Student: The target is a NarL/FixJ family DNA-binding response regulator from Actinomycetes: MKRPGPIRVVLVDDHTLFREGLKEVLGTASDIEIVGAGGSGPEAVELTAEHEPDVLLLDVEMPGAGVTATIRQVLGQRPDTQIIVLTMHDDAELVREVLEAGASAYLLKTILRDELLAAVRSVRSSANILLAVSRGTVEQLDRRPPGSGGPGEALTQREREIMILASDALSNQQIASRLHITEATVKRHLTNAYAKLNAVSRVDAIRKAVARRIIPDGRRLSR

The starting binder is a nanobody: EVQLVESGGGLVQPGRSLTLSCAASGFPFFINPMGWYRQAPGKQRELVAAILLGKINYADSVKGRFTISRDNAKNSIYLQMNSLRPEDTALYYCAKLRRIGGDLLPGPPPIYWGQGTQVTVSS

Co-folded model of the target and the binder:
């Protein structure tokens, strides 16, 4: 069913100042109407059921079950709502997970004002997934899945980030939550890192990474 | 503009195999979901398989027999059809999907389709 009139938008972001900035930006467009605003995954589900918006602008870092679960819940209730994820995280694995959950777009919060307005207008009419991330992230999405590295290869930036969190004694679930990816994705990155480090265990991998100065010594971060 | 060109159809005996190909152009291929649909005589088009990045879903009627795959370097998707049955007889279409709806495939109906390639399974 076509809706005459403005594009109806719900926005959900737990950062009050950014949420107010989004209201200001969207408010400059006479063809866009903000019909609800919230700060959590449960609120995103509630607001989309209540307002039946054309577009949900959804932040990644929110209280609740995580962004992919929120996307699935919203689309389960409102399959016609288009979801734009708007985030500071420039991460190919998160892009994959968000799009595979059913989002129509993944945009960095560094996006220009006019580009955001264009994306909101376009997701109702466009047949294309919209992506506004760094060139490096685009290239990672176009390449083979992780797991193609072998012994002696350098850790990717993502593998290094995960190893740092592992060295701080975070579990795979905690790392997944911190990086807004699935535990399965964390395990895959760790498997690749172990292969590159020629490590036989998590403890061995951390020791080797510290010894090789790939990651910092965790004792300095014991605060 | 968006162009989708299917190939590989033909007449085959039950139990045999076929591979369909679809070459795509006119859009950013690797990030957009793609799928195979089919239309048997007198029936509506139905989803056979869909793929986005690494996520794949199949219709129940083809699970275990059909495999969808994607080659981003060639801007192509493929459908390997094994253990073909007479009820698989249909015009097979490549389609560009708008999005995948979580674990529930497909999302909204596609608006871009190929011309179709005929698969006929008959003795």

Where do they meet?

Tutor: The nanobody's three CDR loops cover helical target residues, including Arg96, Leu99, Glu100, Leu141 and Asp142, and the target loop from Ala127 to Ile129. Numbering is sequential along each chain, with no antibody scheme. All structures and outcomes here are computed rather than measured.

Student: In CDR1, Phe30 rests against target Val138, Leu141 and Asp142. In CDR3, Ile100 grazes target Leu99, Glu100 and Gly102. Could Phe30→Leu with Ile100→Phe cost the binder some grip?

Tutor: No, the predicted grip tightens greatly, and this becomes the baseline. Leu30 keeps target Leu141 and Asp142, and Phe100 meets target Glu100. Binder Arg99 gains target Gly102, while binder Asp103 loses its salt bridge to target Arg72. The side chains may fit better, but neither edit can be credited alone.

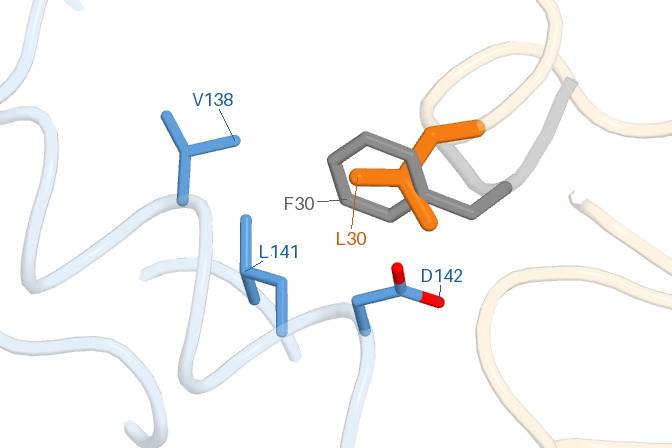
Phe30→Leu beside target Val138, Leu141 and Asp142, with the old side chain gray, the new one orange and target residues blue. In every panel, a dashed line is a polar contact in that particular model; the text goes by what most predictions agree on, which may be fewer bonds.

Student: Leu53 in CDR2 lies against target Arg96 and Leu141. True or false: Leu53→Val makes a weaker binder.

Tutor: True, it is predicted to be far weaker. No reliable pose emerges, so we can only infer that the shorter valine fills the space poorly.

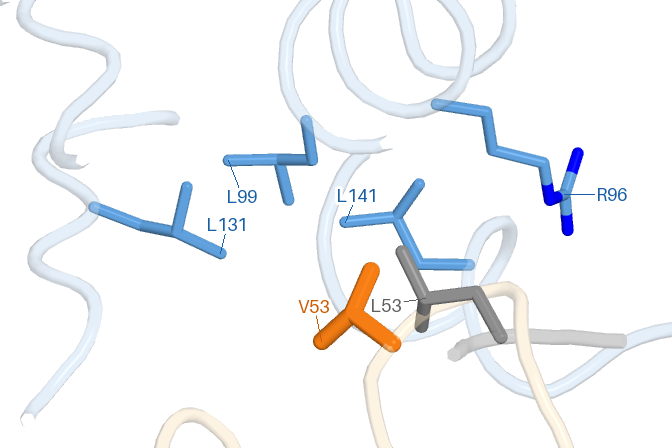
Leu53→Val with target Arg96, Leu99, Leu131 and Leu141.

Student: Arg98 in CDR3 only brushes target Ile129. Does the Arg98→Asp variant enhance binding?

Tutor: No, it sharply reduces predicted binding, and the pose is uncertain. So faint a contact doesn't explain this, though reversing the charge might disturb the loop.

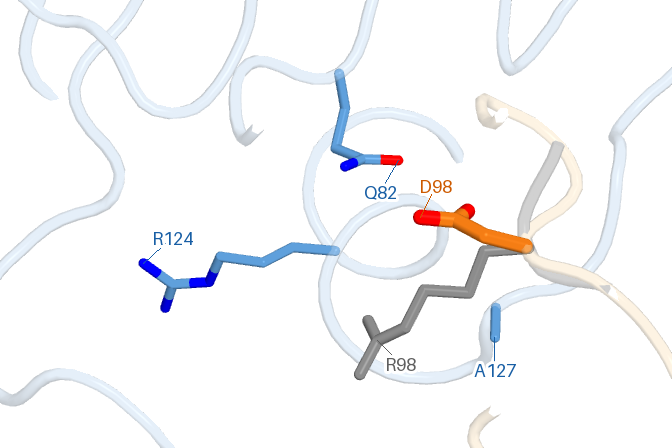
Arg98→Asp laid onto the earlier pose, with target Gln82, Arg124 and Ala127.

Student: Gly54 in CDR2 has no stable target contact. Is Gly54→Ser bad news for binding?

Tutor: No, good news: predicted binding rises, and Ser54 joins the baseline. It hydrogen-bonds to target Glu100 through both backbone and side chain, and binder Lys55 adds a backbone bond. The small hydroxyl probably helps the turn cradle that glutamate.

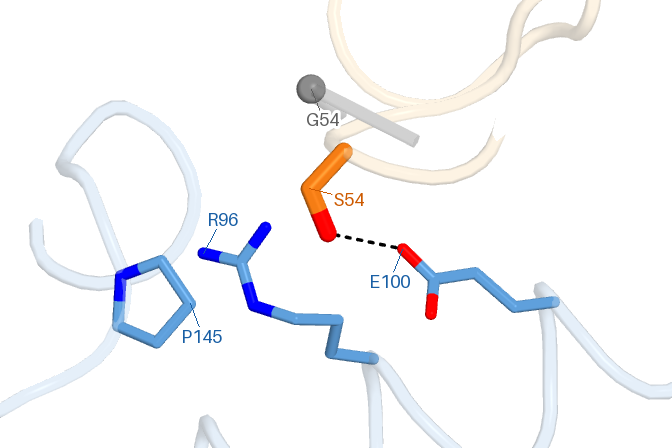
Gly54→Ser with target Arg96, Glu100 and Pro145.

Student: Leu52 in CDR2 sits against target Leu99 and Glu100. Does Leu52→Asn improve binding?

Tutor: No, modelled binding is much worse. The pose shifts, Asn52 just skims target Pro146, and CDR2 loses its contact with target Arg96 and backbone bonds to Glu100. A polar amide likely makes a poor partner for the target's nonpolar Leu99.

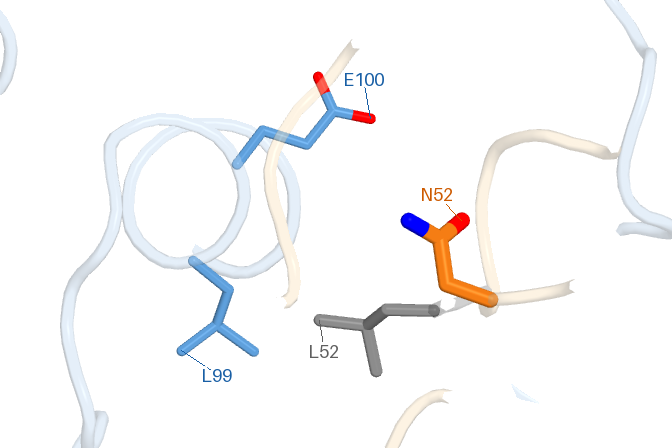
Leu52→Asn with target Leu99 and Glu100.

Student: Binder Leu30 touches target Leu141 and Asp142. Could Leu30→Lys loosen the grip?

Tutor: Yes, the computed grip loosens. Lys30 forms a salt bridge with Asp142 but leaves Leu141. Charged groups pay to shed water, and this pair apparently doesn't make up for the lost hydrophobic contact.

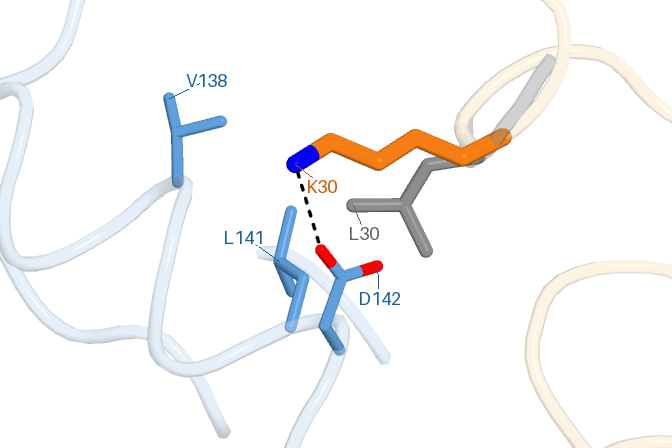
Leu30→Lys with target Val138, Leu141 and Asp142.

Student: In CDR3, Leu97 grazes target Ala127, and Arg98 grazes Ala127 and Ile129. True or false: Leu97→Ile with Arg98→Asn weakens binding.

Tutor: True, predicted binding weakens. Ile97 makes no lasting contact, and Asn98 only brushes Ala127. Binder Arg99 gains hydrogen bonds to the target backbone, but binder Lys96 loses its bond to Ala127. The loop may settle less favorably, and either edit could be responsible.

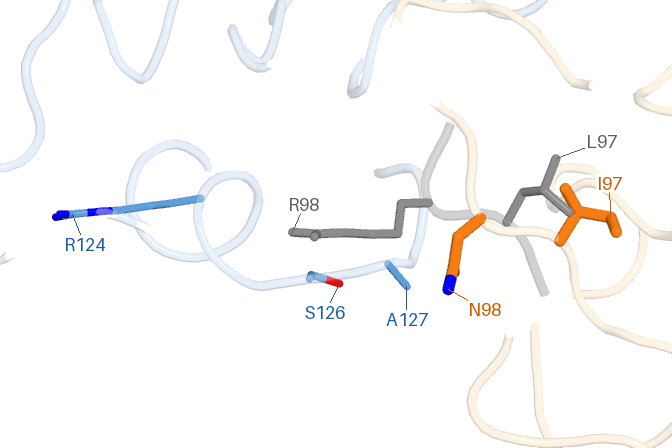
Leu97→Ile and Arg98→Asn with target Arg124, Ser126 and Ala127.

Student: Binder Lys55 lies along target Glu100 and bonds to it through its own backbone. Does Lys55→His enhance binding?

Tutor: No, expected binding drops steeply. His55 still touches Glu100, but the backbone bonds from binder positions 54 and 55 both vanish. A ring may suit this turn less well than flexible lysine.

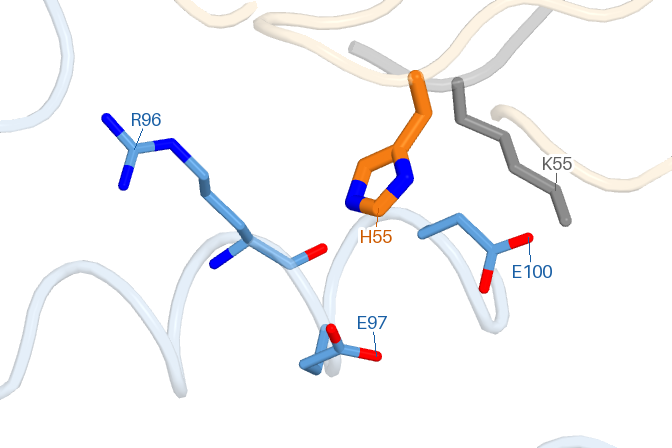
Lys55→His with target Arg96, Glu97 and Glu100.

Student: Binder Phe100 leans on target Glu100. Is Phe100→Ser bad news?

Tutor: Yes, predicted binding suffers. Ser100 only skims target Pro79 and Asp80. Binder Arg99 loses target Leu75 and trades a bond to the backbone of target Pro79 for one to Leu99. A bulky residue may help position CDR3.

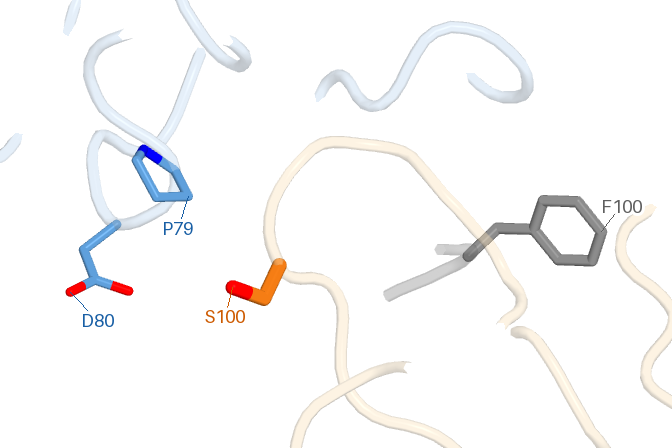
Phe100→Ser with target Pro79 and Asp80, the old binder laid onto the new pose.

Student: With Ser54 in the baseline, binder Leu53 still touches target Arg96 and Leu141. Does Leu53→Val improve binding here?

Tutor: No, the prediction is again far worse. Val53 keeps Arg96 but misses Leu141. Leucine's reach and shape probably suit this spot better than a side chain branched close to the backbone.

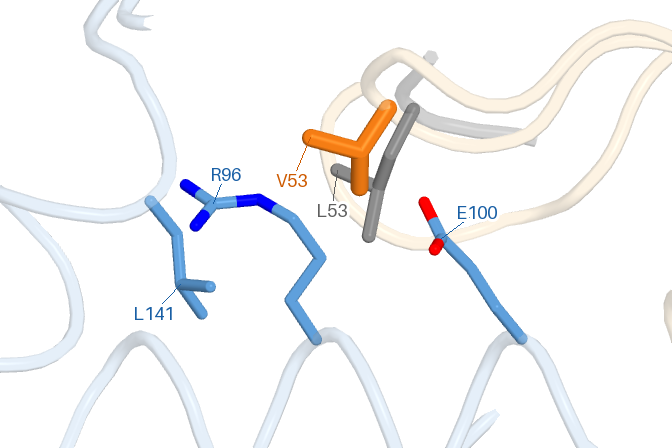
Leu53→Val with target Arg96, Glu100 and Leu141.

Student: Binder Leu30 contacts target Leu141 and Asp142, and binder Leu53 contacts target Arg96 and Leu141. Could Leu30→His with Leu53→Trp cost some grip?

Tutor: Yes, the modelled grip loosens greatly. Both keep those partners, His30 adds a hydrogen bond to Asp142, and Trp53 spreads onto target Leu99 and Glu100. However, Asn72 in the binder's framework loses its bond to Asp142. Crowding is plausible, but the edits' effects can't be separated.

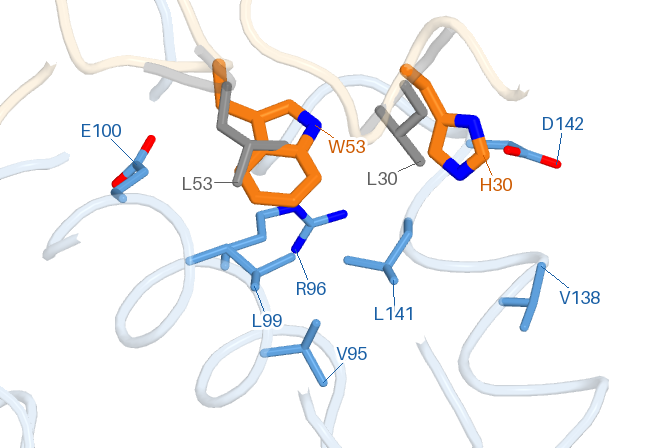
Leu30→His and Leu53→Trp with target Arg96, Leu99, Glu100, Leu141 and Asp142, the old binder laid onto the new pose.

Student: Pro106 in CDR3 makes no consistent target contact. True or false: Pro106→Glu makes a weaker binder.

Tutor: False, it is predicted to be stronger and becomes the baseline. Glu106 makes no consistent contact either. Binder Ile31 gains target Leu130, binder Arg99 trades target Leu75 for Ile129, and binder Leu53 loses target Leu141. These contacts don't clearly explain the gain, which may come from loop shape or charge.

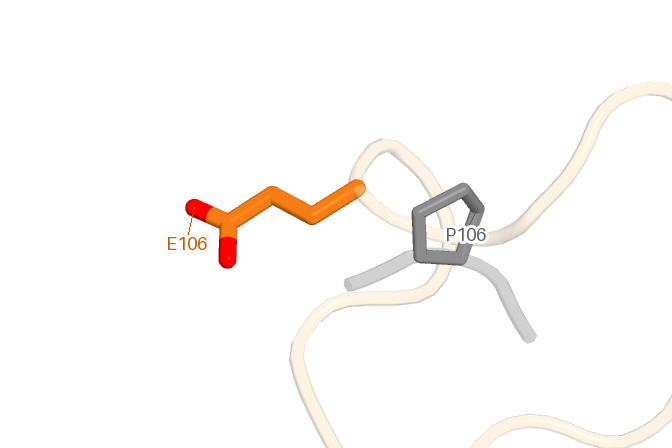
Pro106→Glu, with no target residue close enough to draw.

Student: Asn32 in CDR1 nestles against target Asn128 and Ile129, hydrogen-bonding to the latter's backbone. Does Asn32→Asp enhance binding?

Tutor: No, it greatly reduces predicted binding. Asp32 loses the bond and hardly reaches either residue. Binder Ile31 loses target Leu130, and binder Lys96 its bond to target Ala127. Aspartate has a similar shape but is charged and lacks the amide donor that this backbone probably needs.

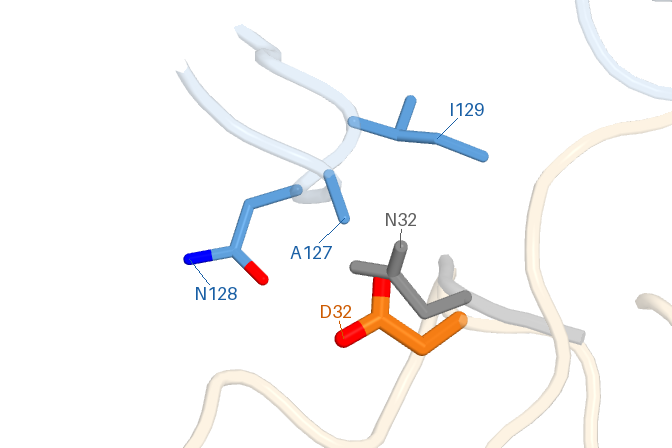
Asn32→Asp with target Ala127, Asn128 and Ile129.

Student: Neither Gly107 nor Pro110 in CDR3 holds a target contact. Does Gly107→Asn with Pro110→Ala improve binding?

Tutor: No, computed binding is much worse. Asn107 reaches target Pro79, and amid other gains and losses, binder Ile31 leaves target Leu130 and binder Leu53 leaves target Glu100. Glycine permits unusual turns and proline restricts the backbone, so either edit might reshape the loop.

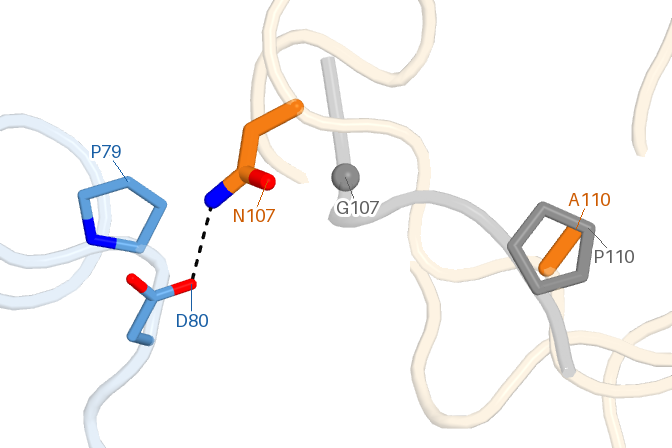
Gly107→Asn and Pro110→Ala with target Pro79 and Asp80, the old binder laid onto the new pose.

Student: Which variant ranks best overall?

Tutor: The one carrying Phe30→Leu, Gly54→Ser, Ile100→Phe and Pro106→Glu. Its interface is confidently modelled, and its predicted binding is far better than the start's. Its sequence is: EVQLVESGGGLVQPGRSLTLSCAASGFPFLINPMGWYRQAPGKQRELVAAILLSKINYADSVKGRFTISRDNAKNSIYLQMNSLRPEDTALYYCAKLRRFGGDLLEGPPPIYWGQGTQVTVSS

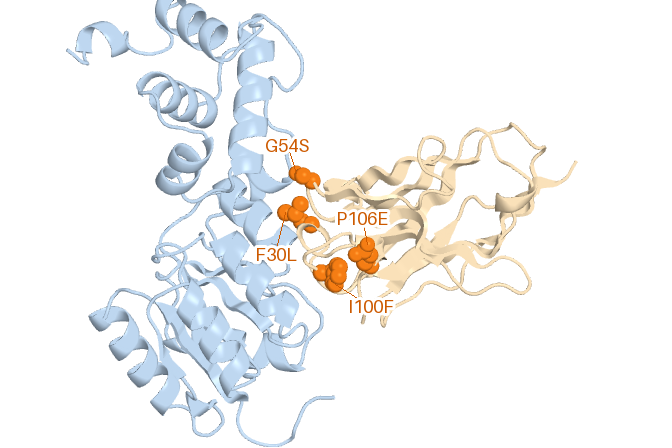
The final complex, with the target pale blue, the binder pale orange and side chains that differ from the start as orange spheres.

Student: What does this target want from a binder?

Tutor: In CDR1, the predictions favor leucine at 30 against target Leu141 and Asp142, and a neutral amide at 32 bonding to the backbone of target Ile129. In CDR2, they favor leucines at 52 and 53 along the helix bearing target Arg96 to Glu100, with Ser54 and Lys55 offering backbone bonds to that glutamate.

Binder Ile31 adds hydrophobic packing, binder Lys96 and Arg99 bond to target loops, and framework Asn72 bonds to target Asp142, though no variant replaces these four. In CDR3, the predictions prefer phenylalanine to serine at 100 and glutamate to proline at 106.

They disfavor lysine at 30, aspartate at 32 or 98, asparagine at 52, valine at 53 and histidine at 55. They also disfavor the pairs His30 with Trp53, Ile97 with Asn98, and Asn107 with Ala110. Here a new contact seldom seems worth displacing hydrophobic packing or established hydrogen bonds.